Point mutations in an antibody Fv modelled against elongation factor 1-beta

The target was elongation factor 1-beta from Thermococcus kodakarensis.

Target sequence: MSDYNLVGVIKVMPTDPDVNLDELEEKLKAVIPEKYGLAKVEREPIAFGLVALKFYVLGRDEEGYSFDEVADIFRQVENVESAEVETVSRI

Starting Fv, with heavy (HC) and light (LC) chains each numbered sequentially: VH: EVQLVESGGGLVQPGGSLRLSCATSGFTFDDYRISWVRQAPGKGLVWIGEVIEEFDLINYTPSLKDQFTISRDNAKNTLYLQMNSLRAEDTAVYYCTRGTVEDLFEPEEIENYWGQGTLVTVSS VL: DIQMTQSPSSLSASVGDRVTITCRASQDIGDYLNWYQQKPGKAPKLLIYYADNLESGVPSRFSGSGSGTDFTFTISSLQPEDIATYYCQQIYSSSKTFGQGTKLEIK

Computed backbone of the complex, before any changes:
Amino acid sequence: MSDYNLVGVIKVMPTDPDVNLDELEEKLKAVIPEKYGLAKVEREPIAFGLVALKFYVLGRDEEGYSFDEVADIFRQVENVESAEVETVSRI
Amino acid sequence: EVQLVESGGGLVQPGGSLRLSCATSGFTFDDYRISWVRQAPGKGLVWIGEVIEEFDLINYTPSLKDQFTISRDNAKNTLYLQMNSLRAEDTAVYYCTRGTVEDLFEPEEIENYWGQGTLVTVSS
Amino acid sequence: DIQMTQSPSSLSASVGDRVTITCRASQDIGDYLNWYQQKPGKAPKLLIYYADNLESGVPSRFSGSGSGTDFTFTISSLQPEDIATYYCQQIYSSSKTFGQGTKLEIK
């Protein structure tokens, strides 16, 4: 049941440059609620070795889907300094 | 130069299968949405489905999903349409067309291109 | 699926006339609507995107307006080269439905 029509980009900032990004990415993928899709994860260098993770989460424009919900879940994960919905677009 | 070229059309008997190709050049396949649209002779446009490769997403018109399968070969920059259990009403010119995905907001302009189409005729 | 209904199905007008074609969606689609022109024997060409944005290289006599369920496509002064069939397409849902088309002829 993967008839998605929205993509939300959630930008995750790790707590520091020494955070294991492979482990953090794996933890974050595991906490995305099953009803959402995940198209890709990009790494965006910020400064001084700090790298953001950008999660391209797929959803629907209907009750029960909220990219802010996913961002809230991401904020609860260890080594996450921040998680914000950067953009939302229809696809 | 941006190009989309459809091929693989022809005459096929009812109940048969056919695979169409959309060869693309002049752009990065992964950065765009590529769609199949058909038009029966003298009739209107019917959207079939699309690939958004960056998102690993394939969408279909629901009524056609059981009959048609969209796939792609990124190394060849080629989109495919597998058509099964063909019937006379599937006779049409089949187009591929490109639209934007790269700008998740309203773009300054749409980079919309269409191929020339390939004719599929389903007849006894 | 979202149904798109165009009106009229066909029309005939004189050079210089103002031509109006409408498109109605079966549900609110915001401004997620495109207009295409298809000349005989040719592939369609995008004219208007997101209801009212003119694609690059399209003459300014073409325009679009509307939002929600009711959309209008206008040619301010009809030219001989505008003989074509015009289609709207909703791009709101994952299944991007076309209207049935409007055939425009010159008297």

All structures and outcomes below were computed rather than measured, and real binding may differ.

1. The first variant carried serine in place of HC Phe55, a CDR-H2 residue that packed against Val7, Ala39, Tyr56 and Ile91 of the target. The mutation was predicted to be deleterious, and the starting design remained the running best. The variant could not be placed on the target with confidence. A small polar side chain probably could not cover this largely hydrophobic patch as the ring had.

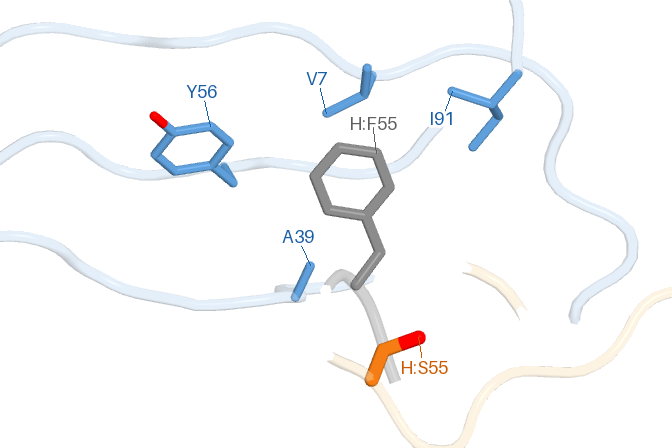
Serine (orange) in place of HC Phe55 (gray), laid onto the earlier pose, with target Val7, Ala39, Tyr56 and Ile91 in blue. Throughout, dashed lines are the polar contacts of just the one model drawn; the discussion ignores those that don't recur across predictions.

2. Tryptophan was tested in place of LC Tyr32, which lay against target Arg90 from CDR-L1. This was predicted to be neutral and was not kept. Tryptophan also rested on Arg90, suggesting that either aromatic ring could accommodate the arginine. New hydrogen bonds from other binder residues to target Asp3, Tyr4 and Asn5 brought no net gain.

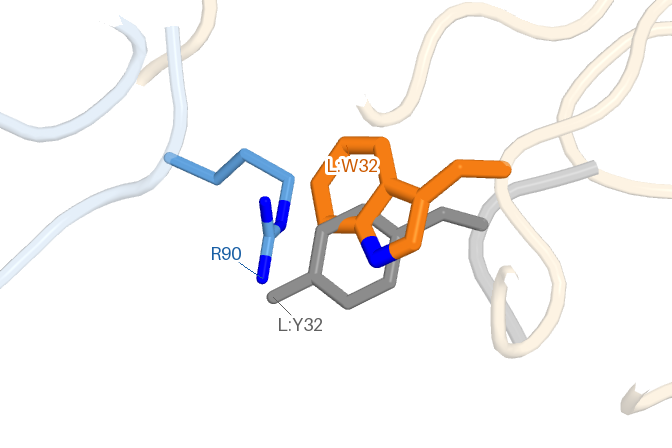
Tryptophan in place of LC Tyr32, with target Arg90.

3. Proline was introduced in place of HC Asp103, a CDR-H3 residue without a steady target contact. The modelled interaction became much stronger, making this variant the running best. The pose shifted, and the proline packed against target Val7, Val9 and Tyr56, while LC Tyr92 lost its hydrogen bond to target Asp61. A nonpolar ring probably suited these strand residues better than a carboxylate, and may also have stiffened the loop.

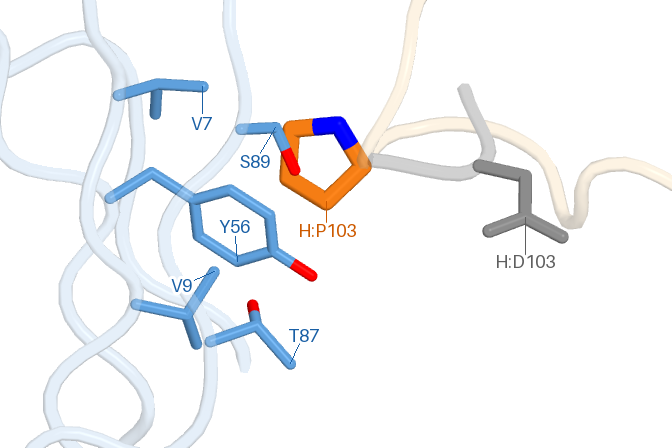
Proline in place of HC Asp103, with the old binder laid onto the new pose near target Val7, Val9 and Tyr56.

4. The next variant had tryptophan in place of HC Leu104, which in the shifted pose contacted target Tyr56. It was predicted to bind far more weakly and was discarded. Tryptophan reached both Tyr56 and Ser89 of the target, and LC Tyr92 gained hydrogen bonds to target Asp61 and Arg90, but HC Pro103 lost contact with target Val7. The bulky indole may have disturbed the fit of the neighbouring proline.

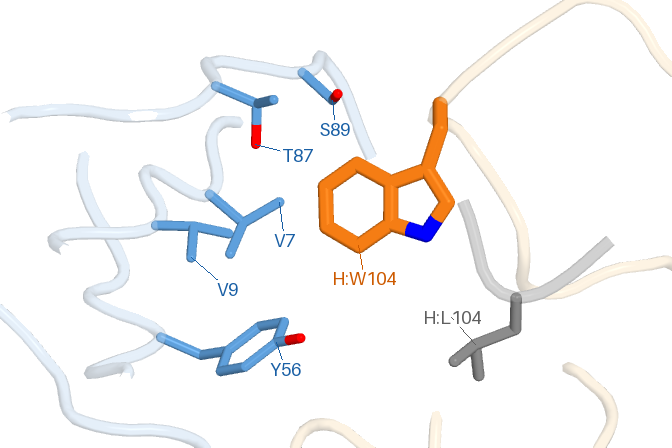
Tryptophan in place of HC Leu104, with the old binder laid onto the new pose near target Val7, Tyr56 and Ser89.

5. In CDR-L3, proline was put in place of LC Ser93, which only grazed target Ile91. By the model, this variant was less likely to bind, so serine was retained. Although the proline packed on target Arg90 and Ile91, the adjacent LC Tyr92 exchanged its backbone hydrogen bond to Arg90 for one from its side chain. Proline may have constrained this loop in a less suitable shape.

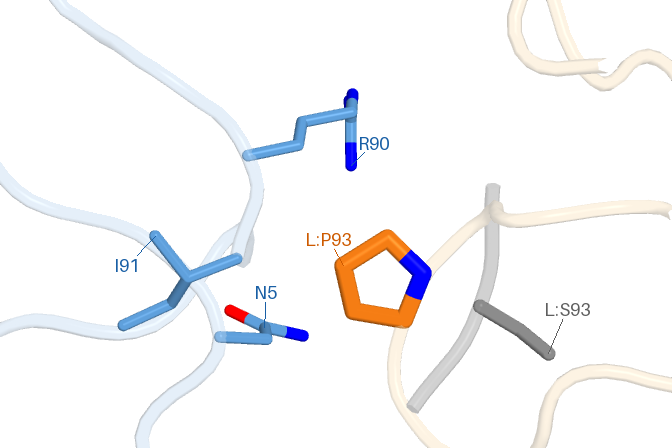
Proline in place of LC Ser93, with target Asn5, Arg90 and Ile91.

6. Threonine was tested in place of HC Leu104, the residue lying against target Tyr56. The mutation was predicted to be strongly deleterious and was dropped. The pose moved, threonine made only marginal contact with target Ser89, and HC Pro103 came off target Tyr56. New LC contacts with target Asp3, Asp61 and Arg90 did not compensate. Together with the tryptophan result, this suggested a need for a nonpolar side chain of about leucine's size.

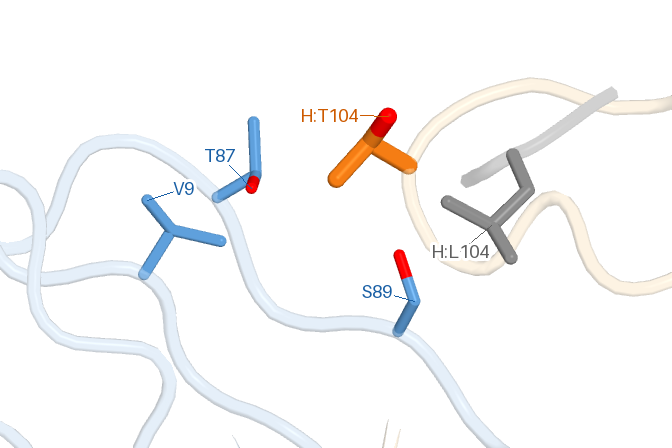
Threonine in place of HC Leu104, with the old binder laid onto the new pose near target Val9, Thr87 and Ser89.

7. This variant carried tyrosine in place of HC Leu57, a CDR-H2 residue packed against the target's C-terminal Ile91. The modelled interaction became much weaker, and the running best was unchanged. No reliable pose emerged, so the cause could not be read from contacts. A large, rigid ring may have fitted poorly where leucine had sat.

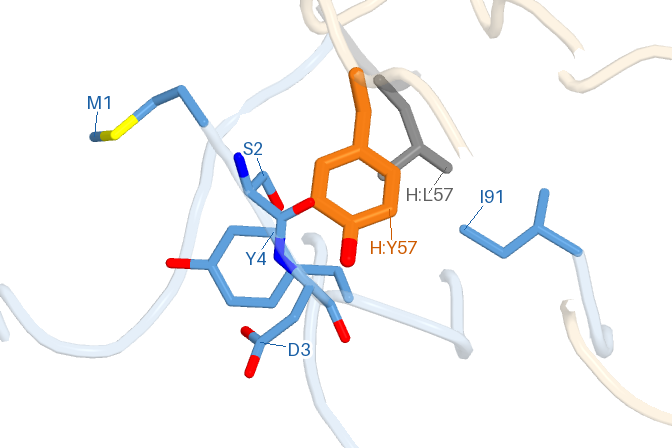
Tyrosine in place of HC Leu57, laid onto the earlier pose near target Asp3, Tyr4 and Ile91.

8. Aspartate was introduced in place of HC Phe105, a CDR-H3 residue with no persistent target contact in the running best. The mutation was predicted to be beneficial and was carried forward. Aspartate formed no steady contact either, but the pose shifted again. HC Arg33 gained a hydrogen bond to the backbone of target Arg90, and HC Phe55 gained packing on target Ser89 while leaving Ala39. HC Glu54 traded its salt bridge and packing with target Lys40 for a backbone hydrogen bond. The benefit was presumably indirect, perhaps arising from a change in loop conformation.

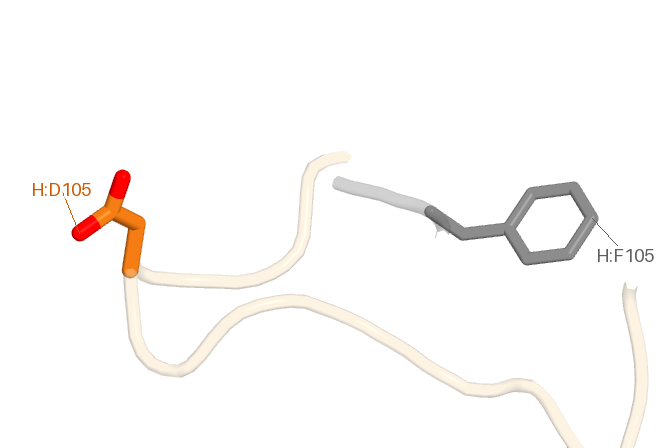
Aspartate in place of HC Phe105, with the old binder laid onto the new pose and no target residue close enough to be drawn.

9. Phenylalanine was tested in place of HC Leu57, which now contacted target Ala39, Leu58 and Ile91. The variant was far less likely to bind, by the model, and was set aside. The ring reached Leu58 and Ile91 but not Ala39, and LC Tyr92 stopped packing on target Arg90. Since tyrosine had also fared badly here, aromatic bulk seemed a likelier problem than the hydroxyl group.

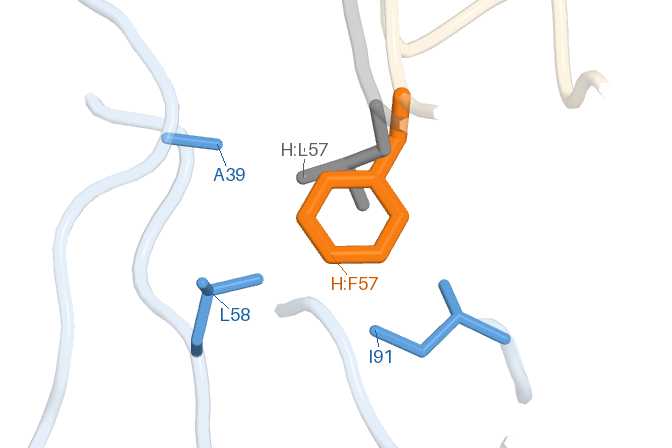
Phenylalanine in place of HC Leu57, with target Ala39, Leu58 and Ile91.

10. Isoleucine was put in place of HC Glu53, a CDR-H2 residue that made no steady contact with the target. Weaker binding was predicted, so glutamate stayed. Isoleucine did not engage the target either, and HC Leu104 lost its packing on target Leu6. The contacts did not explain how the effect reached CDR-H3.

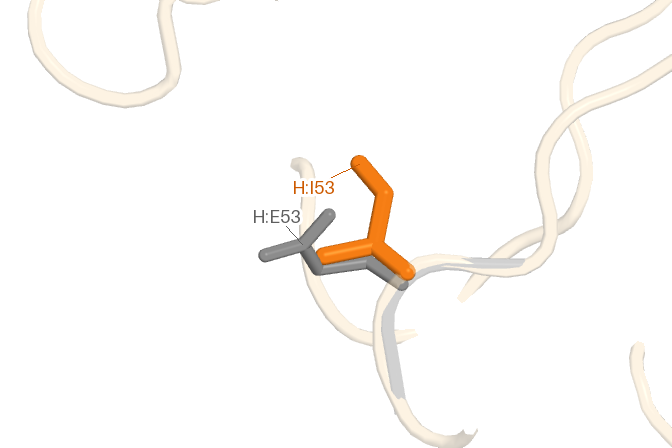
Isoleucine in place of HC Glu53, with no target residue close enough to be drawn.

11. The next variant had lysine in place of HC Ile52, which packed on target Ile91 from CDR-H2. This was predicted to be strongly deleterious and was not adopted. Lysine still touched Ile91, so no lost contact accounted for the result. A flexible, charged side chain was probably a poor partner for this hydrophobic residue.

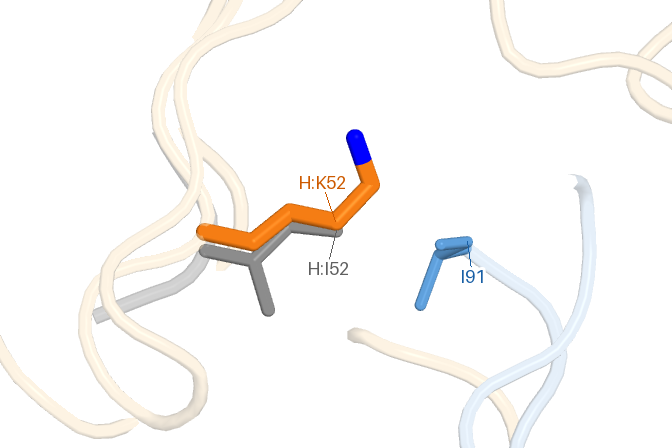
Lysine in place of HC Ile52, with target Ile91.

12. Glycine was introduced in place of LC Tyr92 in CDR-L3. The tyrosine packed on target Asp61 and Arg90 and hydrogen-bonded to the Asp61 backbone, while its own backbone bonded to target Asn5 and Arg90. The variant was predicted to bind more tightly and became the running best. The glycine backbone bonded to target Asn5 and Arg60. Target Arg90 gained a salt bridge with LC Asp31 and a backbone-to-backbone hydrogen bond with HC Glu102. LC Tyr32 gained packing on target Asn5, although HC Leu57 left target Ile91. Removing the ring probably made room for Arg90 to find better partners.

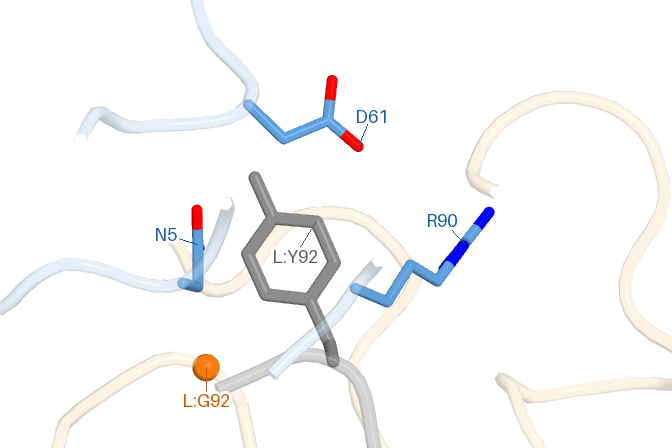
Glycine in place of LC Tyr92, with target Asn5, Asp61 and Arg90.

13. Isoleucine was tested in place of HC Val101, a CDR-H3 residue that brushed target Ser89 and Arg90. The modelled interaction was essentially unchanged, and valine was kept. Isoleucine made the same marginal contacts, so its extra carbon apparently found nothing to fill.

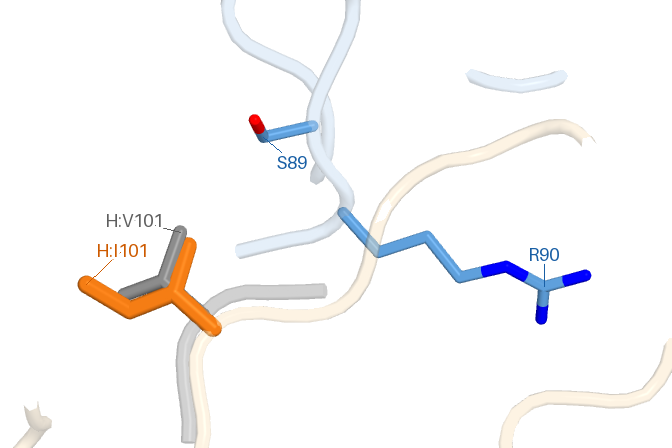
Isoleucine in place of HC Val101, with target Ser89 and Arg90.

14. This variant carried leucine in place of HC Phe55, which by now covered target Val7, Tyr56, Ser89 and Ile91. It was predicted to bind much more weakly and was discarded. Leucine retained these partners except Ser89, and HC Leu57 lost contact with target Ala39. Taken with the serine variant, this suggested that the patch needed a broad ring and that hydrophobicity alone was insufficient.

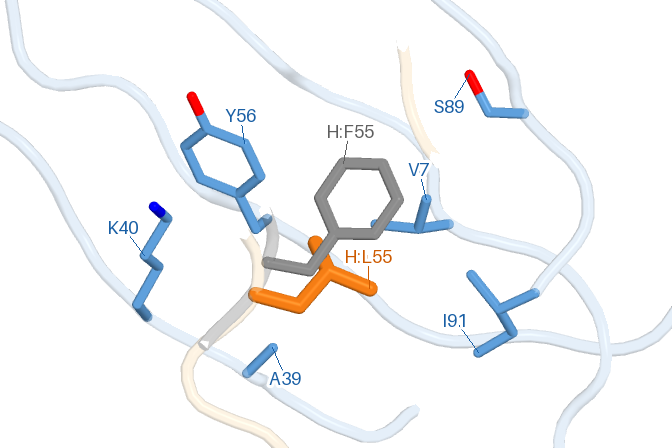
Leucine in place of HC Phe55, with target Val7, Ala39, Tyr56, Ser89 and Ile91.

15. Isoleucine was put in place of HC Leu104, which now packed on target Leu6, Val88 and Arg90 and formed a backbone-to-backbone hydrogen bond with Val88. The mutation was predicted to be neutral, leaving the running best as it was. All these contacts persisted, and HC Arg33 gained a hydrogen bond to the backbone of target Ile91. This was consistent with a preference for a medium-sized aliphatic residue, although tryptophan and threonine had been tested in a different pose.

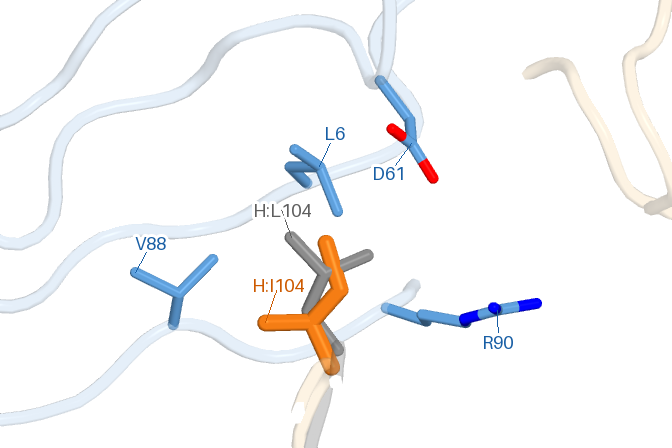
Isoleucine in place of HC Leu104, with target Leu6, Val88 and Arg90.

16. Asparagine was introduced in place of LC Gly30, a CDR-L1 residue lacking any steady target contact. By the model, binding was about as likely as before, and the mutation was not carried forward. Asparagine touched target Asp61 only lightly, and the HC Leu104 backbone gained a hydrogen bond to target Arg90. The position was probably too peripheral for this side chain to matter.

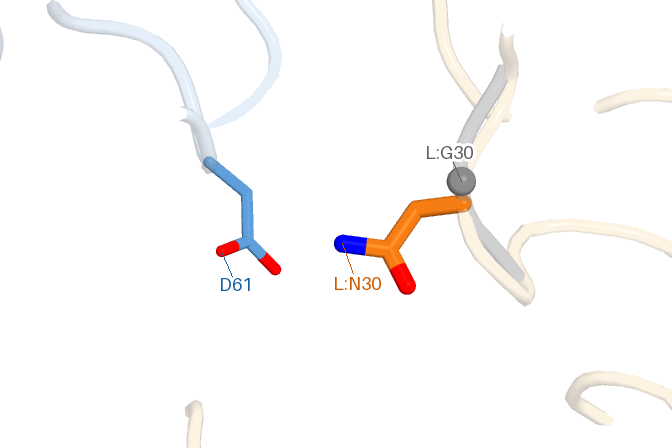
Asparagine in place of LC Gly30, with target Asp61.

The best design overall was variant 12, which combined proline in place of HC Asp103, aspartate in place of HC Phe105 and glycine in place of LC Tyr92. It was predicted to bind far more tightly than the starting design, with a confidently modelled interface.

Final sequence: VH: EVQLVESGGGLVQPGGSLRLSCATSGFTFDDYRISWVRQAPGKGLVWIGEVIEEFDLINYTPSLKDQFTISRDNAKNTLYLQMNSLRAEDTAVYYCTRGTVEPLDEPEEIENYWGQGTLVTVSS VL: DIQMTQSPSSLSASVGDRVTITCRASQDIGDYLNWYQQKPGKAPKLLIYYADNLESGVPSRFSGSGSGTDFTFTISSLQPEDIATYYCQQIGSSSKTFGQGTKLEIK

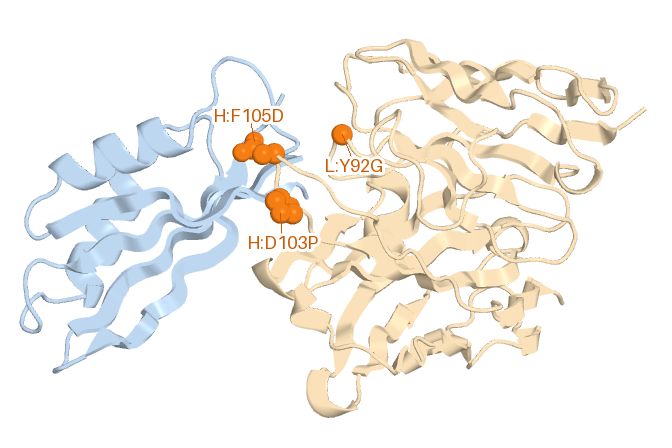
The final complex, with the target in pale blue, the binder in pale orange and side chains that differ from the start as orange spheres.

The predictions favored a binder that combined hydrophobic packing on the target's strands with close engagement of its C-terminal residues. The patch around target Val7, Tyr56 and Ile91 called for an aromatic ring at HC position 55. Medium-sized aliphatic side chains suited HC position 52 against target Ile91, HC position 57 against target Ala39, and HC position 104 against target Leu6 and Val88. Target Arg90 was best served by an acidic partner at LC Asp31, aromatic packing from LC Tyr32 and LC Tyr50, and hydrogen bonds to its backbone from HC Arg33 and HC Glu102.

The model also favored glycine at LC position 92, along with HC Pro103 and HC Asp105. Neither of these HC residues held a steady target contact in the final pose, so they may have acted through loop shape. It disfavored smaller side chains at HC position 55, aromatics at HC position 57, lysine at HC position 52, isoleucine at HC position 53, tryptophan or threonine at HC position 104, and proline at LC position 93.